Side-chain swaps in a minibinder designed against acylphosphatase

An arginine near the start of a helix, just past a glycine-rich loop, was the most distinctive residue of the binding site on acylphosphatase from Leptospirillum ferrooxidans. An 83-residue minibinder was modelled against this site.

Target sequence: MMSETPSGRPHFPTTAVTESIIVSGHVHGVGYRAFVLSHALRLGLWGKVRNQEDKTVLVVVSGLPDAIDQLVLELQKGPFGSRVDCVLRTSLGVAGEQSGPFVIDRDL

Starting binder sequence: MTLKELANKIEEKIKEKIKSEKNPEDIIVLKYLIDELFEMVEENPDFSPEELKKNFLKMVYSVYPLPEFEEIKEFIKKMLEEL

Predicted complex (target, then binder):
């Protein structure tokens, strides 16, 4: 049985959520997608990452909000050779069903 | 040799490794590395062959720090030293 928070409330919202994250800057050709995958797996997150035609990277990620926050800290750093100009987060609400582990999405 | 000729040789070596690899996760990583290699070439047309080798290796080590990727990292390092 988990203990209650200091605020005295019996429940604490710990439900997994989904975010859509767009990363802009110099983020193509530097291993950014592999970087995202590596950190998402370490943090126990699910979702996908892909390159977009406008030279941004799209990350759709699900998991505990604290883990997503940690991923975003890494996204702002980026791998060797990258320059991250903006990390734009959009909440998509409570996580739906996820199928399979985090992947690099090679479509489109 | 040209940048594209080097990239094609790296791809060949990685595809040879894939043929002998039995671990499905390692096969997936190796295929992603081919994609990242050609994206690096496309985004950096001014690289010399030596710059491609150095930056590709640094990228591999930067994005795959975990111990379970050591075999792949060593393969890439040794393969690039031979090219």
């Amino acid at each position: 049985m988990m203990s209650e928070t200091p605020s005295g409330r019996p429940h604490f919202p710990t439900t997994a959520v989904t975010e859509s994250i767009i990363v802009s800057g110099h983020v193509h050709g530097v291993g950014y997608r592999a970087f995202v995958l590596s950190h998402a797996l370490r943090l126990g997150l699910w979702g996908k990452v892909r390159n977009q035609e406008d030279k941004t990277v799209l990350v759709v990620v699900s998991g505990l909000p604290d883990a997503i926050d940690q991923l975003v800290l890494e996204l702002q750093k980026g791998p060797f050779g990258s320059r991250v100009d903006c990390v734009l987060r959009t909440s998509l609400g409570v996580a739906g069903e996820q199928s399979g582990p985090f992947v690099i999405d090679r479509d489109l | 040799m040209t940048l594209k000729e080097l990239a094609n040789k790296i791809e060949e070596k990685i595809k040879e490794k894939i043929k002998s690899e039995k671990n499905p996760e390692d096969i997936i990583v190796l295929k992603y590395l081919i994609d990242e290699l050609f994206e690096m070439v496309e985004e950096n047309p001014d690289f010399s062959p030596e710059e491609l080798k150095k930056n590709f290796l640094k990228m591999v080590y930067s994005v795959y720090p975990l111990p379970e990727f050591e075999e792949i990292k060593e393969f890439i390092k040794k393969m690039l030293e031979e090219l």

Helix 2 of the starting binder presented acidic side chains to that arginine, target Arg33, and to target Lys55 and Arg106. Helix 3 lay against target Gly31, Ala34, Phe35 and Phe80. Each step made one swap in the running best, initially the starting design, and was compared with it. All structures and outcomes came from computation, and none was measured in the laboratory.

When arginine was introduced in place of binder Lys31, the predicted complex was about as tight as before. The lysine, on helix 2, had only grazed target Arg106, and the arginine formed no lasting contact. Packing appeared elsewhere, with binder Tyr32, Val63 and Tyr64 meeting target Val103, Gly31 and Ser38, respectively, but it brought no clear benefit. The lysine was kept.

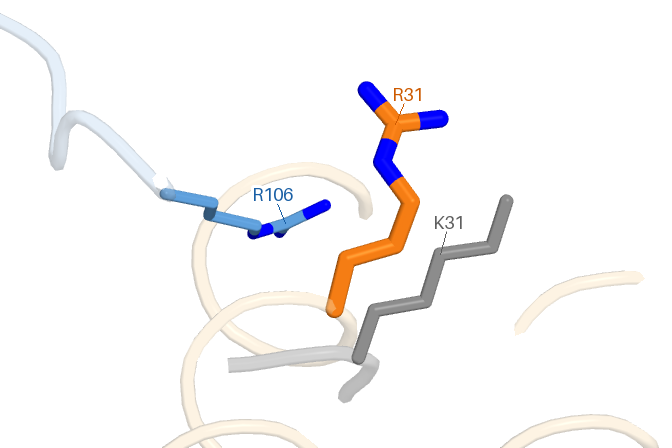
Arginine in place of binder Lys31 near target Arg106, with the old side chain gray, the new one orange and the target's residues blue. Each close-up shows one of several predicted models, with close polar atoms joined by dashes; only those that persist from model to model count as bonds in the text.

The variant with phenylalanine in place of binder Ser62 was predicted to lose affinity. The serine, on helix 3, had hydrogen-bonded to the backbone of target Phe80, whereas the variant could not be placed reliably. Phenylalanine has no hydroxyl to make that bond, and its ring may have been too large to sit so near the target loop.

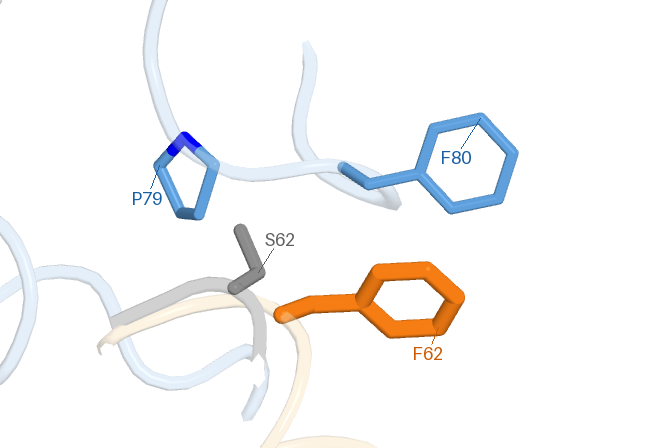
Phenylalanine in place of binder Ser62, beside target Pro79 and Phe80.

As modelled, tryptophan in place of binder Tyr32 seemed to hurt binding. The tyrosine, on helix 2, had rested against target Leu37 and Ile104 and hydrogen-bonded to the backbone of Ile104. No dependable arrangement emerged for the variant. Although tryptophan often suits hydrophobic surfaces, its larger ring system may have lacked room here.

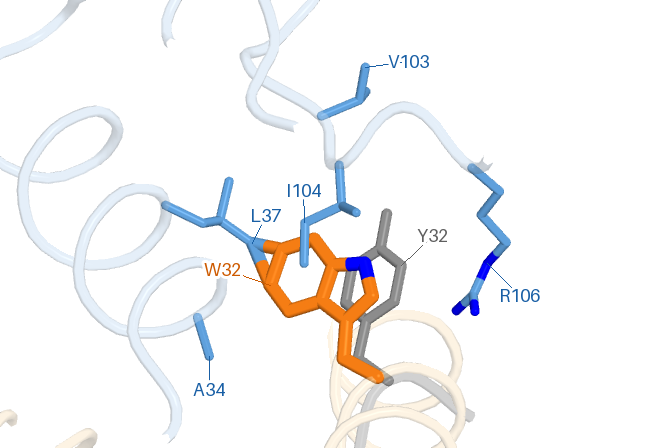
Tryptophan in place of binder Tyr32, with target Ala34, Leu37, Val103, Ile104 and Arg106.

When glutamate was put in place of binder Asp35, the computed strength of the complex was little changed. The aspartate, on helix 2, had formed a salt bridge with target Arg106. Glutamate carries the same charge on a longer side chain, which may explain the tolerance, but the variant's position was too uncertain to show whether the bridge survived. The aspartate stayed.

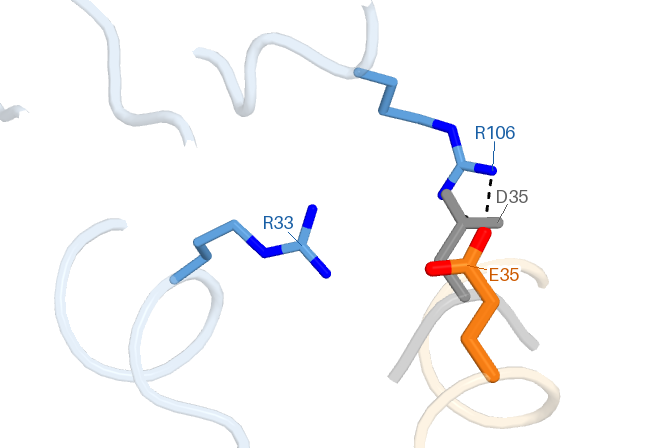
Glutamate in place of binder Asp35, near target Arg33 and Arg106.

The variant carrying histidine in place of binder Met59 had lower predicted affinity. The methionine had reached from helix 3 to lie against target Gly31, and the histidine's contacts could not be established. A glycine leaves the backbone exposed, and a flexible, nonpolar chain probably covered it better than a rigid, polar ring.

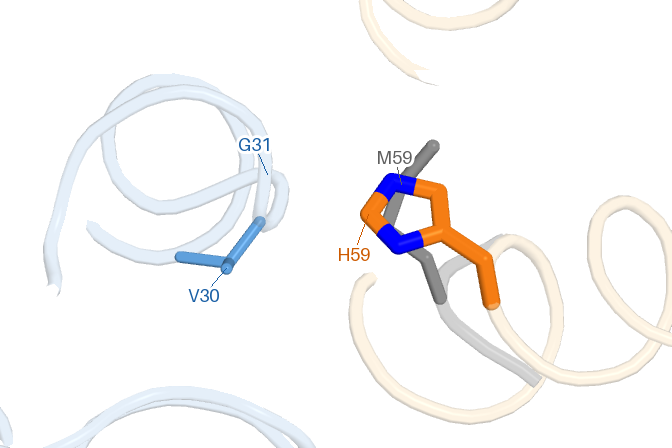
Histidine in place of binder Met59, next to target Val30 and Gly31.

In the calculations, glutamine in place of binder Val63 appeared to weaken binding. The valine, on helix 3, had nestled against target Ala34 and Phe35, while its backbone hydrogen-bonded to target Ser38. The variant had no well-defined binding mode. A longer, polar side chain was plausibly a poor match for this compact hydrophobic patch.

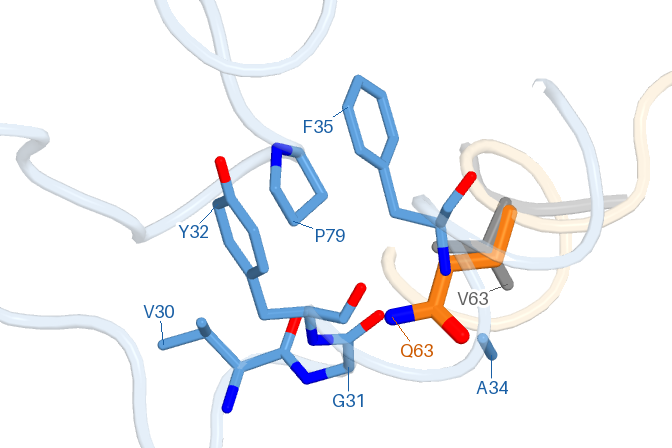
Glutamine in place of binder Val63, laid onto the earlier design's pose, with target Gly31, Ala34, Phe35 and Pro79.

With aspartate in place of binder Val63, the modelled complex was weaker. The valine's fit against target Ala34 and Phe35 gave way to an unresolved arrangement. Aspartate is close to valine in size, so the likelier difficulty was the cost of stripping water from a charge to set it against a nonpolar surface.

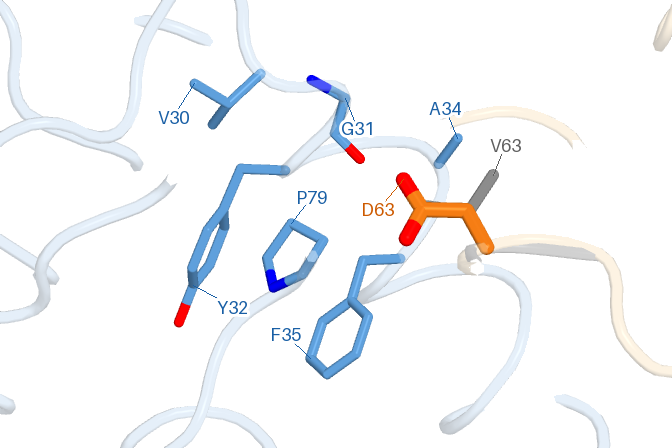
Aspartate in place of binder Val63, superimposed on the earlier design's pose, with target Gly31, Ala34, Phe35 and Pro79.

The variant with asparagine in place of binder Glu43 was expected to lose affinity. The glutamate, on helix 2, had lain along target His28 and Gly29 and formed a salt bridge with target Lys55. The new contacts were uncertain, but a shorter, neutral side chain would forfeit the charge pairing and might not reach the loop.

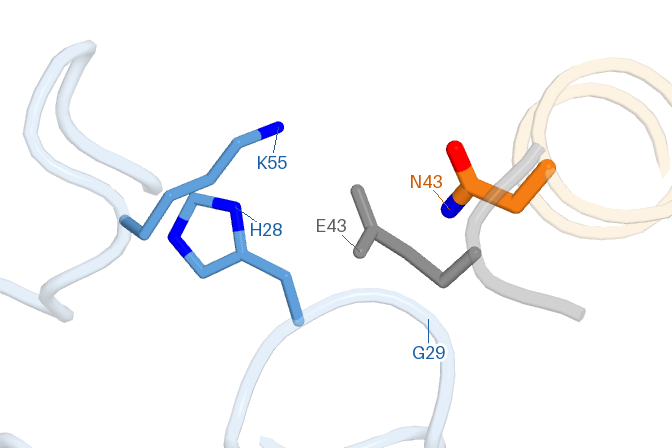
Asparagine in place of binder Glu43, near target His28, Gly29 and Lys55.

By prediction, glutamine in place of binder Glu39 seemed to impair binding. From helix 2, the glutamate had fitted against target His28 and Gly29, hydrogen-bonded to His28, Asn51 and the Gly29 backbone, and formed a salt bridge with Arg33. The variant could not be positioned with confidence. Because glutamine preserves the shape and some hydrogen-bonding ability, the result suggested that the negative charge itself mattered.

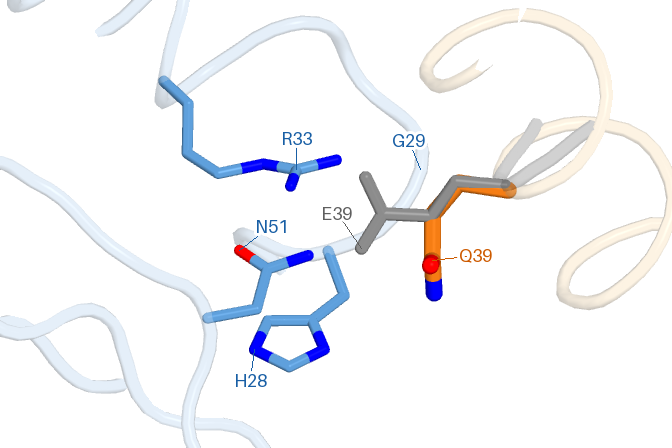
Glutamine in place of binder Glu39, among target His28, Gly29, Arg33 and Asn51.

When serine was introduced in place of binder Met40, the predicted complex weakened. The methionine, on helix 2, had only brushed target Gly29, and the variant gave no trustworthy geometry, so the contacts did not explain the loss. The methionine may have supported the binder's own helix or packing, which a small polar residue would do less well.

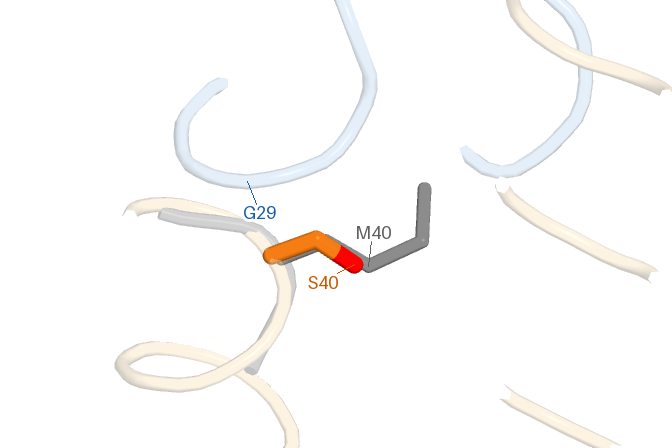
Serine in place of binder Met40, beside target Gly29.

The variant bearing tyrosine in place of binder Glu39 lost predicted affinity. Where the glutamate had engaged target His28, Gly29, Arg33 and Asn51, no reliable contacts could be assigned to the tyrosine. A bulky, neutral ring presumably could not reproduce that polar network, consistent with a need for negative charge here.

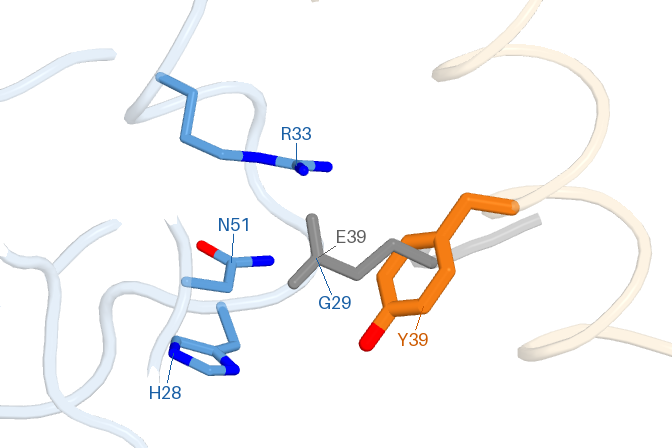
Tyrosine in place of binder Glu39, with target His28, Gly29, Arg33 and Asn51.

As computed, glutamate in place of binder Met40 appeared to hurt binding. The methionine's faint contact with target Gly29 again offered little explanation, and the variant's placement was unclear. Since glutamate is fairly long and is comfortable in helices, the property missing from both it and serine may have been nonpolar bulk. The starting design remained the running best.

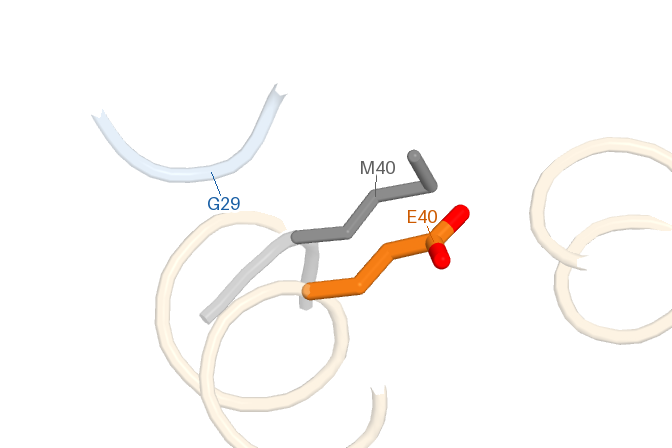
Glutamate in place of binder Met40, near target Gly29.

When glutamate was introduced in place of binder Leu66, the predicted complex became far tighter. Neither side chain, in the loop after helix 3, held a steady contact with the target. Nearby, however, binder Tyr64 came to rest against target Ser38, and binder Glu68 gained a salt bridge with target Arg42. The effect was probably indirect, perhaps through a shift in the loop or a more favorable charge near a basic surface. This variant became the running best, and Glu66 was carried forward.

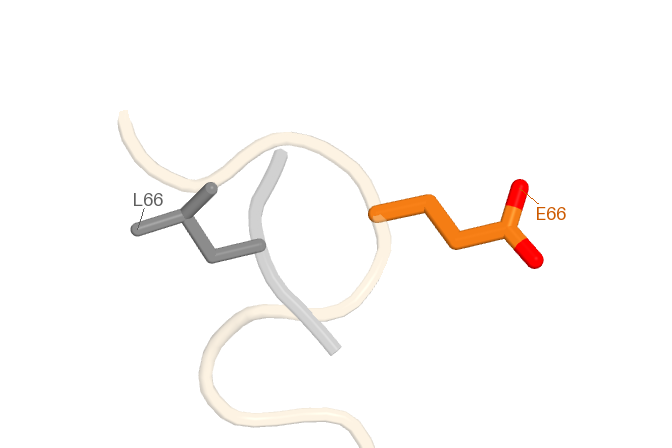
Glutamate in place of binder Leu66, with the old binder laid onto the new pose and no target residue near enough to draw.

The variant with leucine in place of binder Val29 was predicted to keep roughly the affinity of the running best. The valine, on helix 2, had made no persistent contact, whereas the longer leucine reached target Leu37. Binder Ser62 also met target Pro79, but the salt bridge from binder Glu68 to target Arg42 was lost. The gains and the loss may have cancelled, and the swap was not retained.

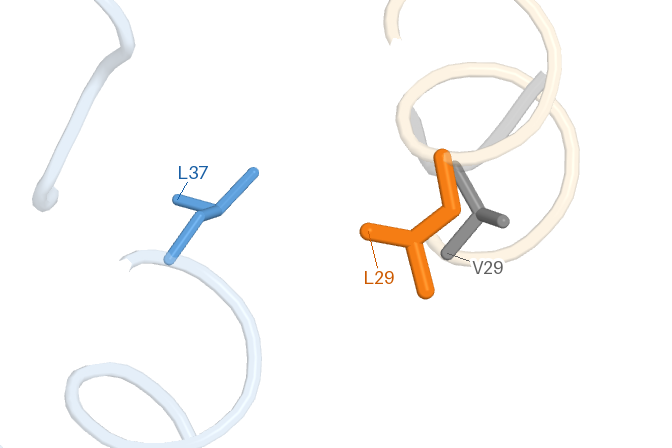
Leucine in place of binder Val29, next to target Leu37.

In the model, arginine in place of binder Glu43 seemed to damage binding severely. The glutamate had contacted target His28 and Gly29 and paired with Lys55, while the variant found no convincing position. Reversing the charge probably turned attraction to the lysine into repulsion. Together with the asparagine result, this pointed to a preference for an acidic residue.

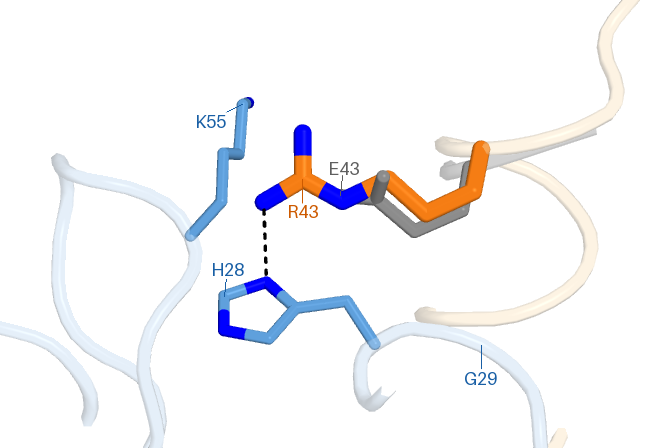
Arginine in place of binder Glu43, with target His28, Gly29 and Lys55.

With serine in place of binder Val63, the computed complex was far weaker. The valine had covered target Ala34 and Phe35, and the serine's contacts were left undefined. Serine is too small for crowding to be a likely cause, so the loss of hydrophobic packing was the simplest reading of all three polar replacements.

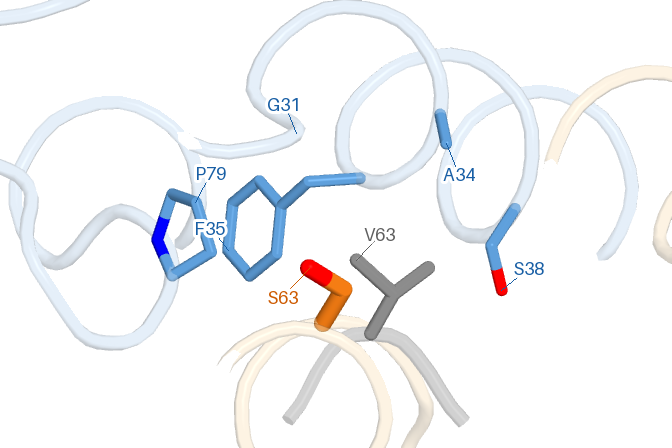
Serine in place of binder Val63, among target Gly31, Ala34, Phe35, Ser38 and Pro79.

The variant with arginine in place of binder Met40 showed a large drop in predicted affinity. It could not be placed with any certainty, and the methionine's marginal contact with target Gly29 did not account for the drop. Small polar, acidic and basic replacements had all fared worse, which suggested a structural role for a nonpolar side chain.

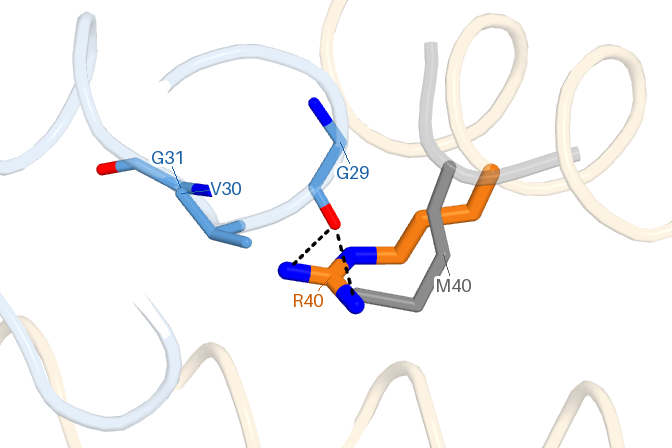
Arginine in place of binder Met40, beside target Gly29, Val30 and Gly31.

As modelled, alanine in place of binder Tyr32 seemed to help binding greatly. In the running best, the tyrosine had lain against target Leu37, Val103 and Ile104 and hydrogen-bonded to the Ile104 backbone. The alanine only skimmed target Ala34, Leu37 and Ile104. In exchange, binder Ile28 settled against target Leu37, binder Glu36 gained a hydrogen bond to the backbone of target Gly31, and binder Glu39 recovered its hydrogen bond to target His28. Removing the ring may have let helix 2 seat more closely, an interpretation that also fitted the loss with tryptophan. The swap was kept.

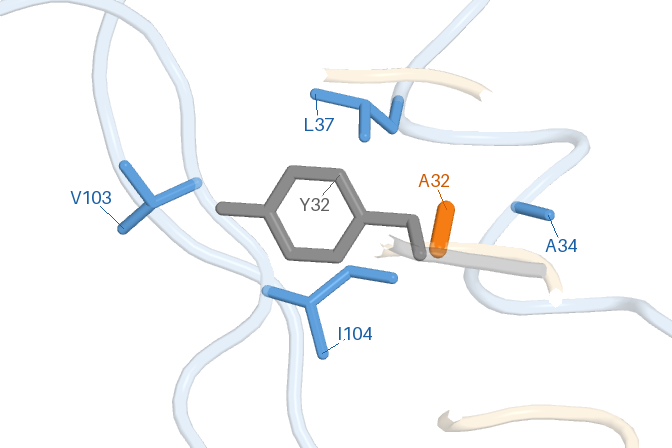
Alanine in place of binder Tyr32, with target Ala34, Leu37, Val103 and Ile104.

The best design overall combined glutamate in place of binder Leu66 with alanine in place of binder Tyr32. It was predicted to bind far better than the starting design, and its interface was modelled with confidence.

Final binder sequence: MTLKELANKIEEKIKEKIKSEKNPEDIIVLKALIDELFEMVEENPDFSPEELKKNFLKMVYSVYPEPEFEEIKEFIKKMLEEL

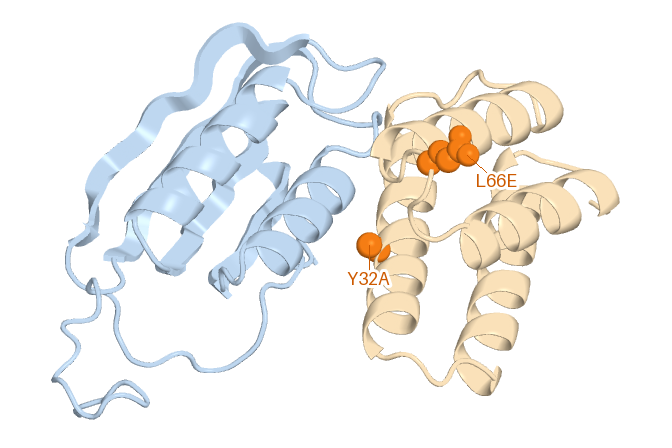
The whole final complex, with the target pale blue, the binder pale orange and the side chains that differ from the start as orange spheres.

Taken together, the predictions favored an acidic face on binder helix 2. Binder Glu36 and Glu39 engaged target Arg33 and the neighboring backbone, binder Glu43 paired with target Lys55, and binder Asp35 paired with target Arg106. Glutamate was tolerated at position 35, while the role of Glu36 rested on its contacts alone. On helix 3, the predictions favored nonpolar Met59 over target Gly31, compact hydrophobic Val63 against target Ala34 and Phe35, and small, hydrogen-bonding Ser62 at the backbone of target Phe80. They also favored alanine at binder position 32, methionine at 40 and glutamate at 66, although these made little or no direct contact. The changes to avoid in the binder, by the same predictions, were loss of negative charge at 39 or 43, polar or charged side chains at 40 or 63, histidine at 59, and bulky aromatic rings at 32 or 62.